User: The target is CcmA, a protein involved in determining cell shape in Alphaproteobacteria.

Target sequence: MFKNSESNGADSVNVSVIDDQMRITGTVVSDGDVILAGQLDGQIICNKLTVEDGAILNGSIETGEVVISGTVTGDVVSINAQIEASGHFEGDLKCIGIEVEAGAHVVAKFKKAPAKILKAAAKLETEAD

Starting minibinder: SRLRVRIRAEPGGWRLTLRWEEGEEEFEINGDYEVIRHRARIRIRRLSEDEYDVEIIPLPPPQ

Predicted structure:
Amino acid sequence: MFKNSESNGADSVNVSVIDDQMRITGTVVSDGDVILAGQLDGQIICNKLTVEDGAILNGSIETGEVVISGTVTGDVVSINAQIEASGHFEGDLKCIGIEVEAGAHVVAKFKKAPAKILKAAAKLETEAD
Amino acid sequence: SRLRVRIRAEPGGWRLTLRWEEGEEEFEINGDYEVIRHRARIRIRRLSEDEYDVEIIPLPPPQ
């Protein structure tokens, strides 16, 4: 009843939230999705990462998909990356594809995705259709 | 005004897609590239076969 107010129409199976009052130093590992609204200094490994406007990540990201509306400095390895208009990214990016909305600030060394990411992306395309 | 820039690795090269509300443009990137679209500067500099410097910078807001 009252508990259905969070992301009702778009819930993932397993979502963890690091809210804007949290500051984490270390490694966050999840098999599901993570929403970062606070600050992370270190590494995050998850299925989909959303870095909200105002959030700060310094370190590294390894995901299937990342959406950046806050500030990320460091290394990103993912199948896809999206940087929204409020997003800032500086560092190294290894992925299949990146989408950047106008307004975003991206200064990156874009590198060829590792072979295992390319194979995973190819399997997803084949199995989806 | 809601331009999205996509850079995707493909066999044989890299593809740049500029997508906006009503259309899109696609280019094959095999060297240095610079374009200004919809208040963003997109600058790509090839460092090696597998490495590119990429800058996607909002142009200064009109004053």

Where is the site?

Model: It lies mainly along two target strands, between Ile96 and Lys112, which pair with binder strands 1 and 6 through backbone hydrogen bonds. All structures and binding effects here are predicted, not measured.

User: What about swapping binder leucine 3 to lysine and aspartate 50 to arginine?

Model: These loop residues bond to the backbones of target Ala102 and Lys112, respectively. The pair is computed to be neutral, so the start remains the running best. Both bonds survive, and a new salt bridge from binder Arg2 to target Glu84 may offset lost packing against Lys112.

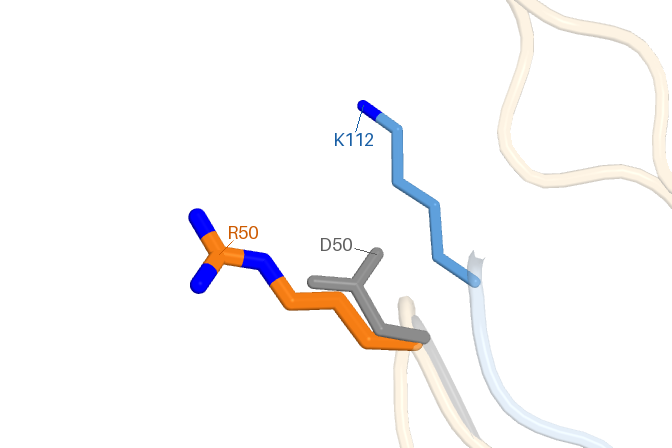
Aspartate 50 to arginine beside target Lys112, with the old side chain gray, the new orange and the target blue. Only one of the repeated predictions is pictured each time, with dashes for its possible hydrogen bonds; a bond that most other predictions lack is treated as absent in the text.

User: And arginine 2 to methionine, valine 5 to leucine and proline 58 to isoleucine?

Model: Arg2 grazes target Glu101, Val5 pairs with target Val100, and Pro58 rests against target Gly103 through His105. This candidate is computed to be unfavorable. No reliable bound arrangement emerges, leaving the cause unclear.

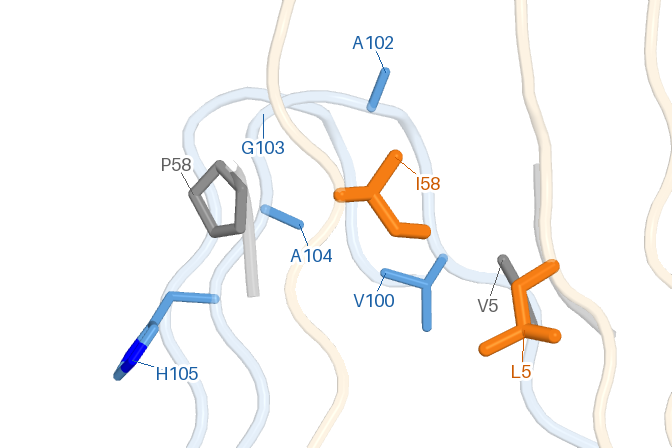
Proline 58 to isoleucine and valine 5 to leucine, near target Val100 and His105.

User: Isoleucine 57 to valine?

Model: Ile57, on strand 6, leans against target His105. Computed to be favorable, the swap enters the running best. Valine keeps that contact, so the contacts don't explain the gain.

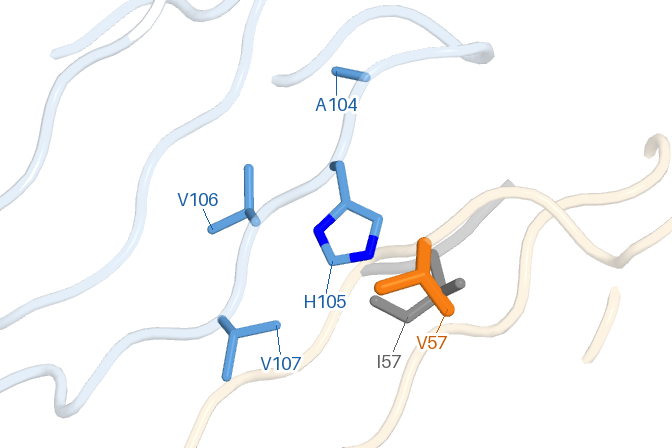
Isoleucine 57 to valine, beside target Ala104 through Val107.

User: How do arginine 4 to lysine and alanine 9 to glutamate fare?

Model: On strand 1, Arg4 forms a salt bridge with target Glu84, and Ala9 pairs with target Ile96. The result is computed to be neutral. Lys4 loses the bridge, but Glu9 reaches target Lys112 and the Ala113 backbone, perhaps compensating.

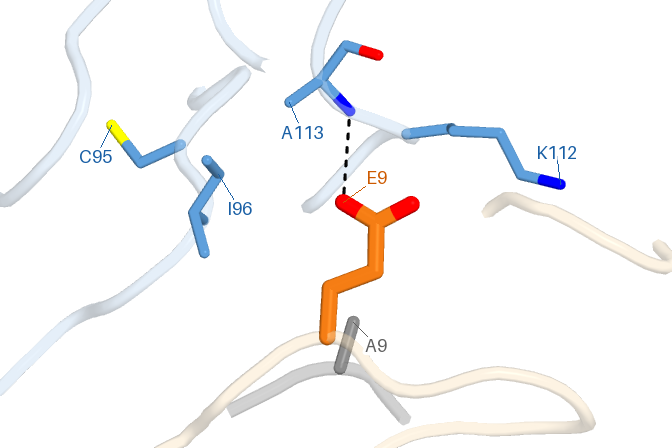
Alanine 9 to glutamate, near target Ile96, Lys112 and Ala113.

User: Arginine 4 to aspartate, valine 5 to isoleucine and valine 54 to arginine?

Model: Arg4 bridges to target Glu84, Val5 pairs with target Val100, and Val54 meets target Ala108 and Phe110. The combination is computed to be strongly unfavorable, with no dependable complex. Aspartate may repel the target's glutamates, and arginine may put charge into a hydrophobic patch, but neither is isolated.

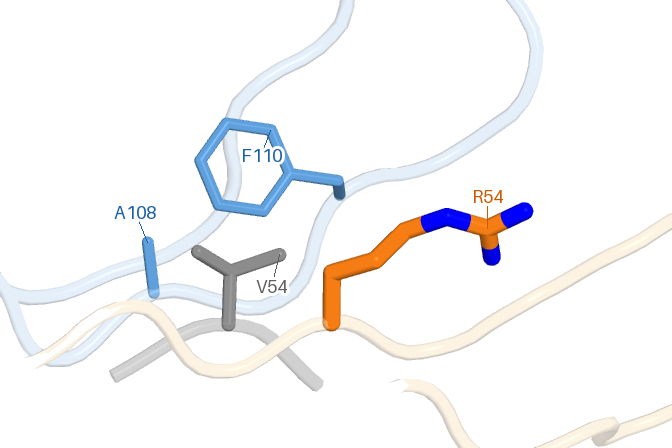
Valine 54 to arginine, near target Ala108 and Phe110.

User: What about aspartate 50 to glutamate with valine 57 to alanine?

Model: Asp50 bonds to and lies against target Lys112, while Val57 touches target His105. Together, the swaps are computed to be neutral. Glu50 loses the backbone bond and Ala57 only brushes His105, suggesting some tolerance at both spots.

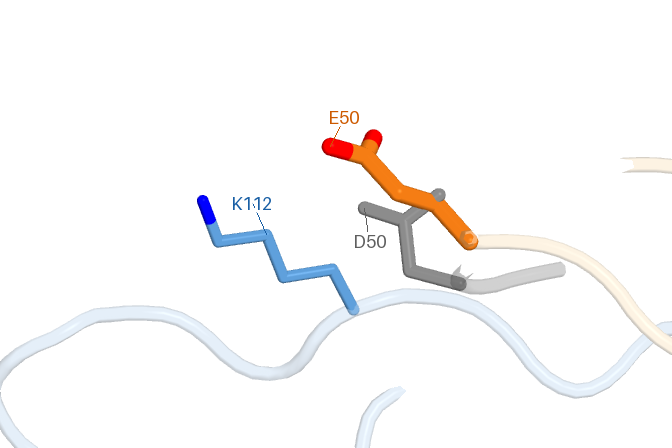
Aspartate 50 to glutamate, beside target Lys112.

User: Arginine 4 to histidine with tryptophan 14 to valine?

Model: Arg4 bridges to target Glu84, and Trp14, on strand 2, sits against target Phe110. This pair is computed to be strongly favorable and is carried forward. His4 touches target Glu99 and hydrogen-bonds to Glu101, while binder Val14 and Ala9 both meet Phe110. Less bulk may let the binder settle around that ring, though neither swap alone can be credited.

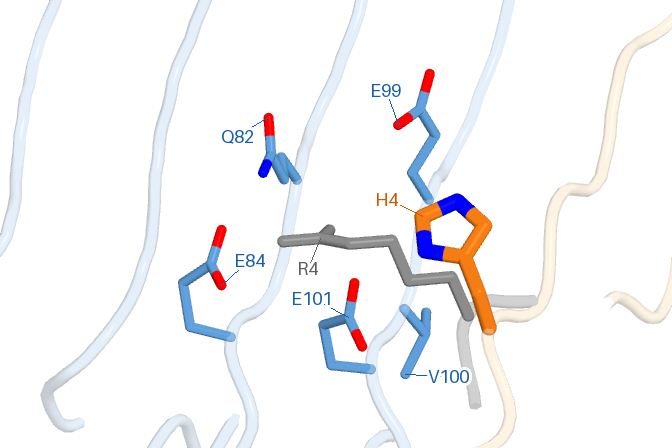
Arginine 4 to histidine, among target Glu84, Glu99 and Glu101.

User: And histidine 4 to arginine with tyrosine 52 to tryptophan?

Model: His4 contacts target Glu99 and Glu101, and Tyr52, on strand 6, bonds to target Phe110's backbone. The candidate is computed to be favorable, becoming the running best. Arg4 forms salt bridges with target Glu84, Glu99 and Glu101, and Trp52 adds packing against Phe110. Either charge matching or the broader ring could help.

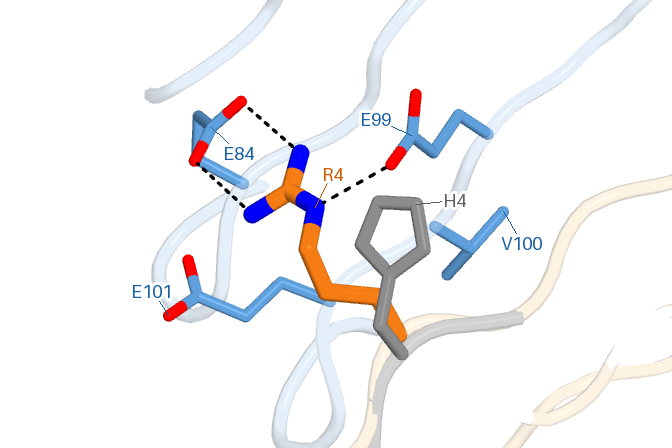
Histidine 4 to arginine, among target Glu84, Glu99 and Glu101.

User: Leucine 47 to isoleucine with tryptophan 52 to tyrosine?

Model: Leu47, on strand 5, touches target Lys109, and Trp52 lies against target Phe110. The effect is computed to be neutral. Both packing contacts disappear, possibly balanced by new contacts from binder Ala9, Glu10 and Gly13 to target Lys112.

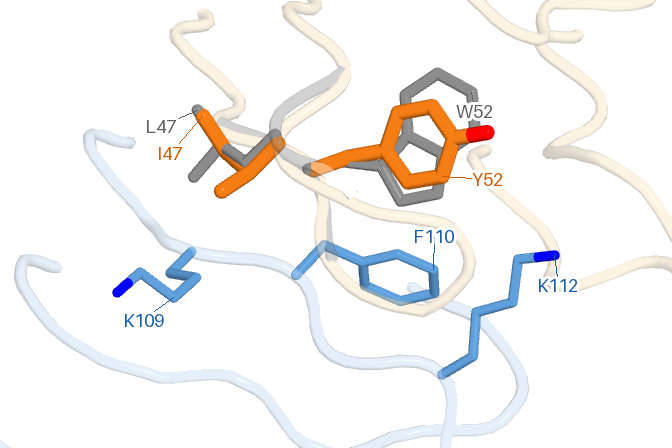
Tryptophan 52 to tyrosine and leucine 47 to isoleucine, near target Lys109, Phe110 and Lys112.

User: What does isoleucine 56 to phenylalanine do?

Model: Ile56, on strand 6, rests on target Val100 and pairs with Val106. The swap is computed to be unfavorable. The ring adds contacts with target Glu101 and Ala102, but binder Ile7 loses its packing against target Ile98. Extra bulk may disturb the neighboring fit.

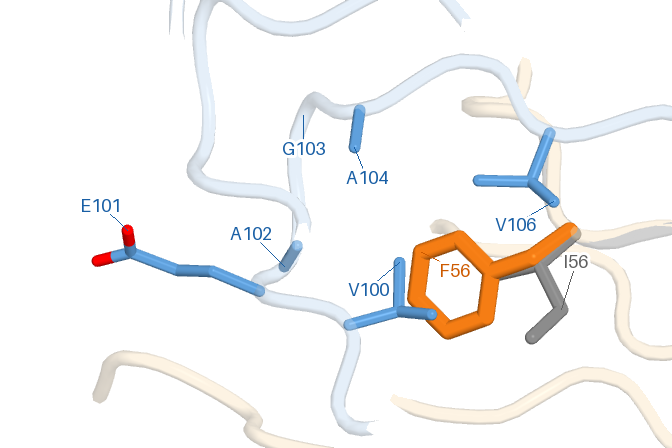
Isoleucine 56 to phenylalanine, near target Val100, Glu101, Ala102 and Val106.

User: Valine 5 to isoleucine, alanine 9 to leucine and isoleucine 56 to phenylalanine?

Model: Val5 and Ile56 meet target Val100, while Ala9 contacts target Ile96 and Phe110. This trio is computed to be unfavorable. Leu9 reaches target Phe110 through Lys112 but loses the Ile96 backbone bond, and binder Asp50 loses its bond to Lys112. The larger side chains may strain the strand pairing.

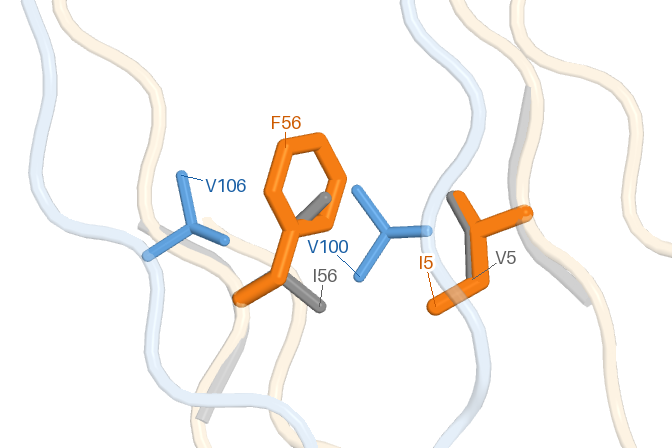
Isoleucine 56 to phenylalanine and valine 5 to isoleucine, near target Val100 and Val106.

User: How about leucine 47 to tyrosine with glutamate 51 to asparagine?

Model: Leu47 and Glu51 lie against target Lys109 and Lys111, respectively. Replacing them is computed to be unfavorable. Both newcomers only skim the target, and binder Trp52 loses its packing against target Phe110. Looser packing and less negative charge near the lysines are plausible causes.

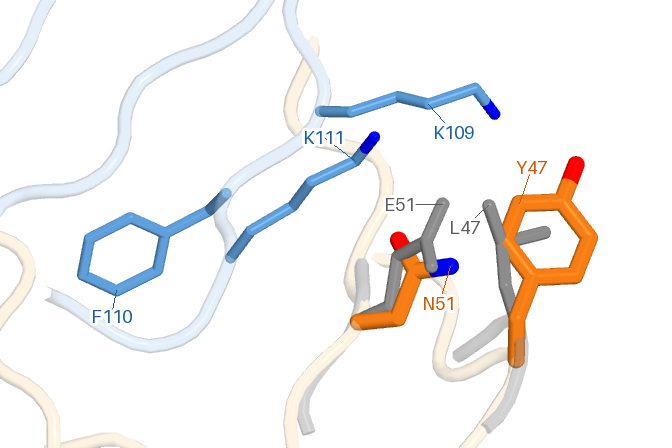
Glutamate 51 to asparagine and leucine 47 to tyrosine, beside target Lys109 through Lys111.

User: Valine 14 to phenylalanine, aspartate 53 to glutamate and valine 57 to isoleucine?

Model: In order, these touch target Phe110, form a salt bridge with Lys109, and touch His105. The outcome is computed to be strongly unfavorable. Phe14 and Ile57 keep their partners, but the bridge goes, as does binder Trp52's packing against Phe110. Phe14 may crowd that ring, and Ile57 reverses an earlier gain.

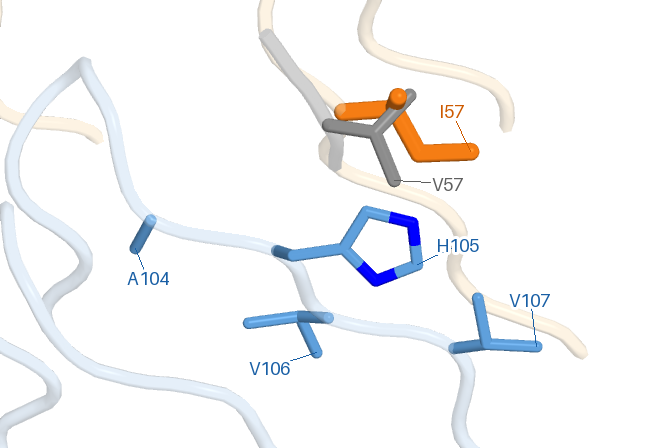
Valine 57 to isoleucine, beside target Ala104 through Val107.

User: And valine 5 to isoleucine, aspartate 50 to asparagine and aspartate 53 to glutamate?

Model: Their respective target partners are Val100, Lys112 and Lys109. The set is computed to be neutral. Ile5 adds packing against Val100, Asn50 keeps only its backbone bond, and Glu53 loses the salt bridge, so small effects may cancel.

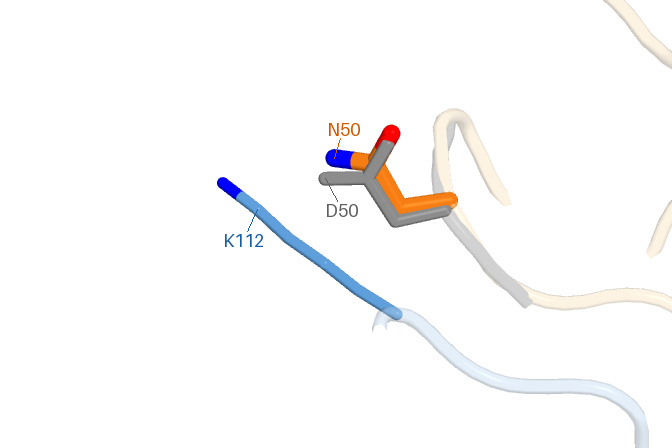
Aspartate 50 to asparagine, beside target Lys112.

User: Alanine 40 to valine, valine 54 to isoleucine and glutamate 55 to valine?

Model: Ala40, on strand 5, has no lasting target contact. On strand 6, Val54 pairs with target Ala108, and Glu55 grazes target Val106 and Val107. Computed to be favorable, this candidate becomes the running best. Val40 reaches target Ala102, Ile54 meets target Phe110, and Val55 rests on Val107. Added hydrophobic contact probably helps, though each swap's share is unknown.

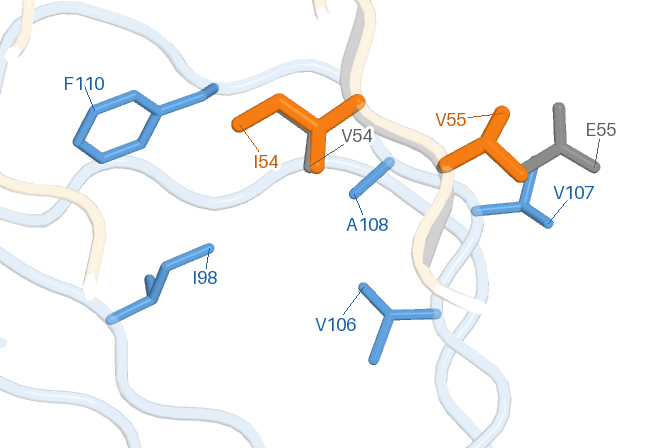
Valine 54 to isoleucine and glutamate 55 to valine, near target Val107, Ala108 and Phe110.

User: What about leucine 3 to phenylalanine with arginine 19 to leucine?

Model: Leu3 bonds to target Ala102's backbone, while Arg19, on strand 2, has no consistent target partner by now. These swaps are computed to be neutral. Leu19 gains no partner, and Phe3 adds packing against Ala102, perhaps offset as binder Arg2 loses its own packing.

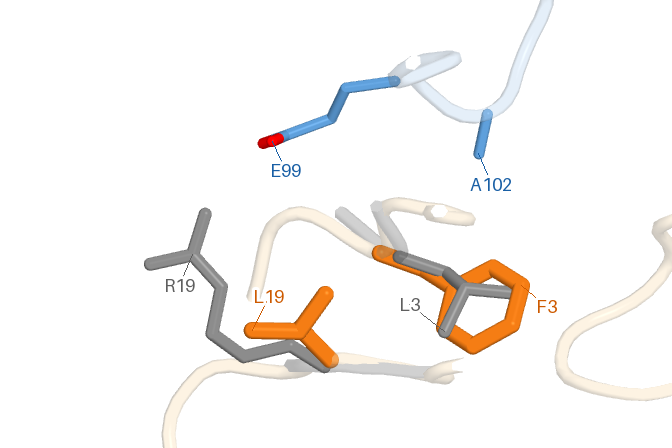
Leucine 3 to phenylalanine and arginine 19 to leucine, with target Glu99 and Ala102.

User: Isoleucine 7 to valine with aspartate 53 to glutamate?

Model: Ile7, on strand 1, nestles against target Ile98 and Phe110, and Asp53 bridges to target Lys109. The change is computed to be neutral. Val7 keeps the same contacts while Glu53 loses the bridge, which suggests that bridge is dispensable.

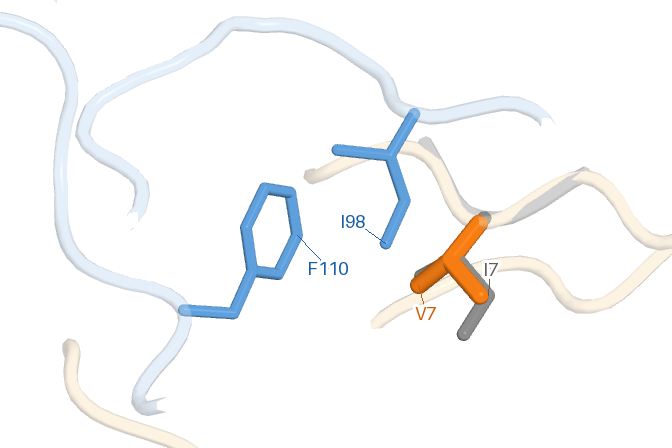
Isoleucine 7 to valine, near target Ile98 and Phe110.

User: Which design is best overall, and what does this target want?

Model: The best differs from the start at Val14, Val40, Trp52, Ile54, Val55 and Val57. Together these are computed to be strongly favorable, with a confidently predicted interface.

Final sequence: SRLRVRIRAEPGGVRLTLRWEEGEEEFEINGDYEVIRHRVRIRIRRLSEDEWDIVIVPLPPPQ

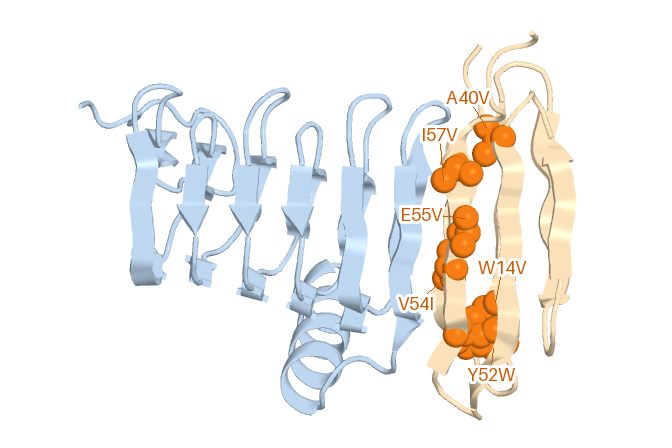
The final complex, with the target pale blue, the binder pale orange and side chains that differ from the start as orange spheres.

The predictions favor backbone pairing along both target strands, through binder positions 3, 5, 7 and 9 on one side and 50, 52, 54 and 56 on the other. Around target Phe110, they favor compact hydrophobic residues at binder positions 7, 9, 14 and 54, with an aromatic at 52. Binder valines at 40, 55 and 57 suit target Ala102, Val107 and His105. Binder Arg4 complements the target's glutamate cluster, while Leu47 and Glu51 lie along its lysines. Positions 3, 50 and 53 appear more tolerant.

The predictions disfavor phenylalanine at 56 and isoleucine at 57. Less certainly, since the swaps come in groups, they also argue against large rings at 14, leucine at 9, aspartate at 4, arginine at 54, and tyrosine at 47 with asparagine at 51.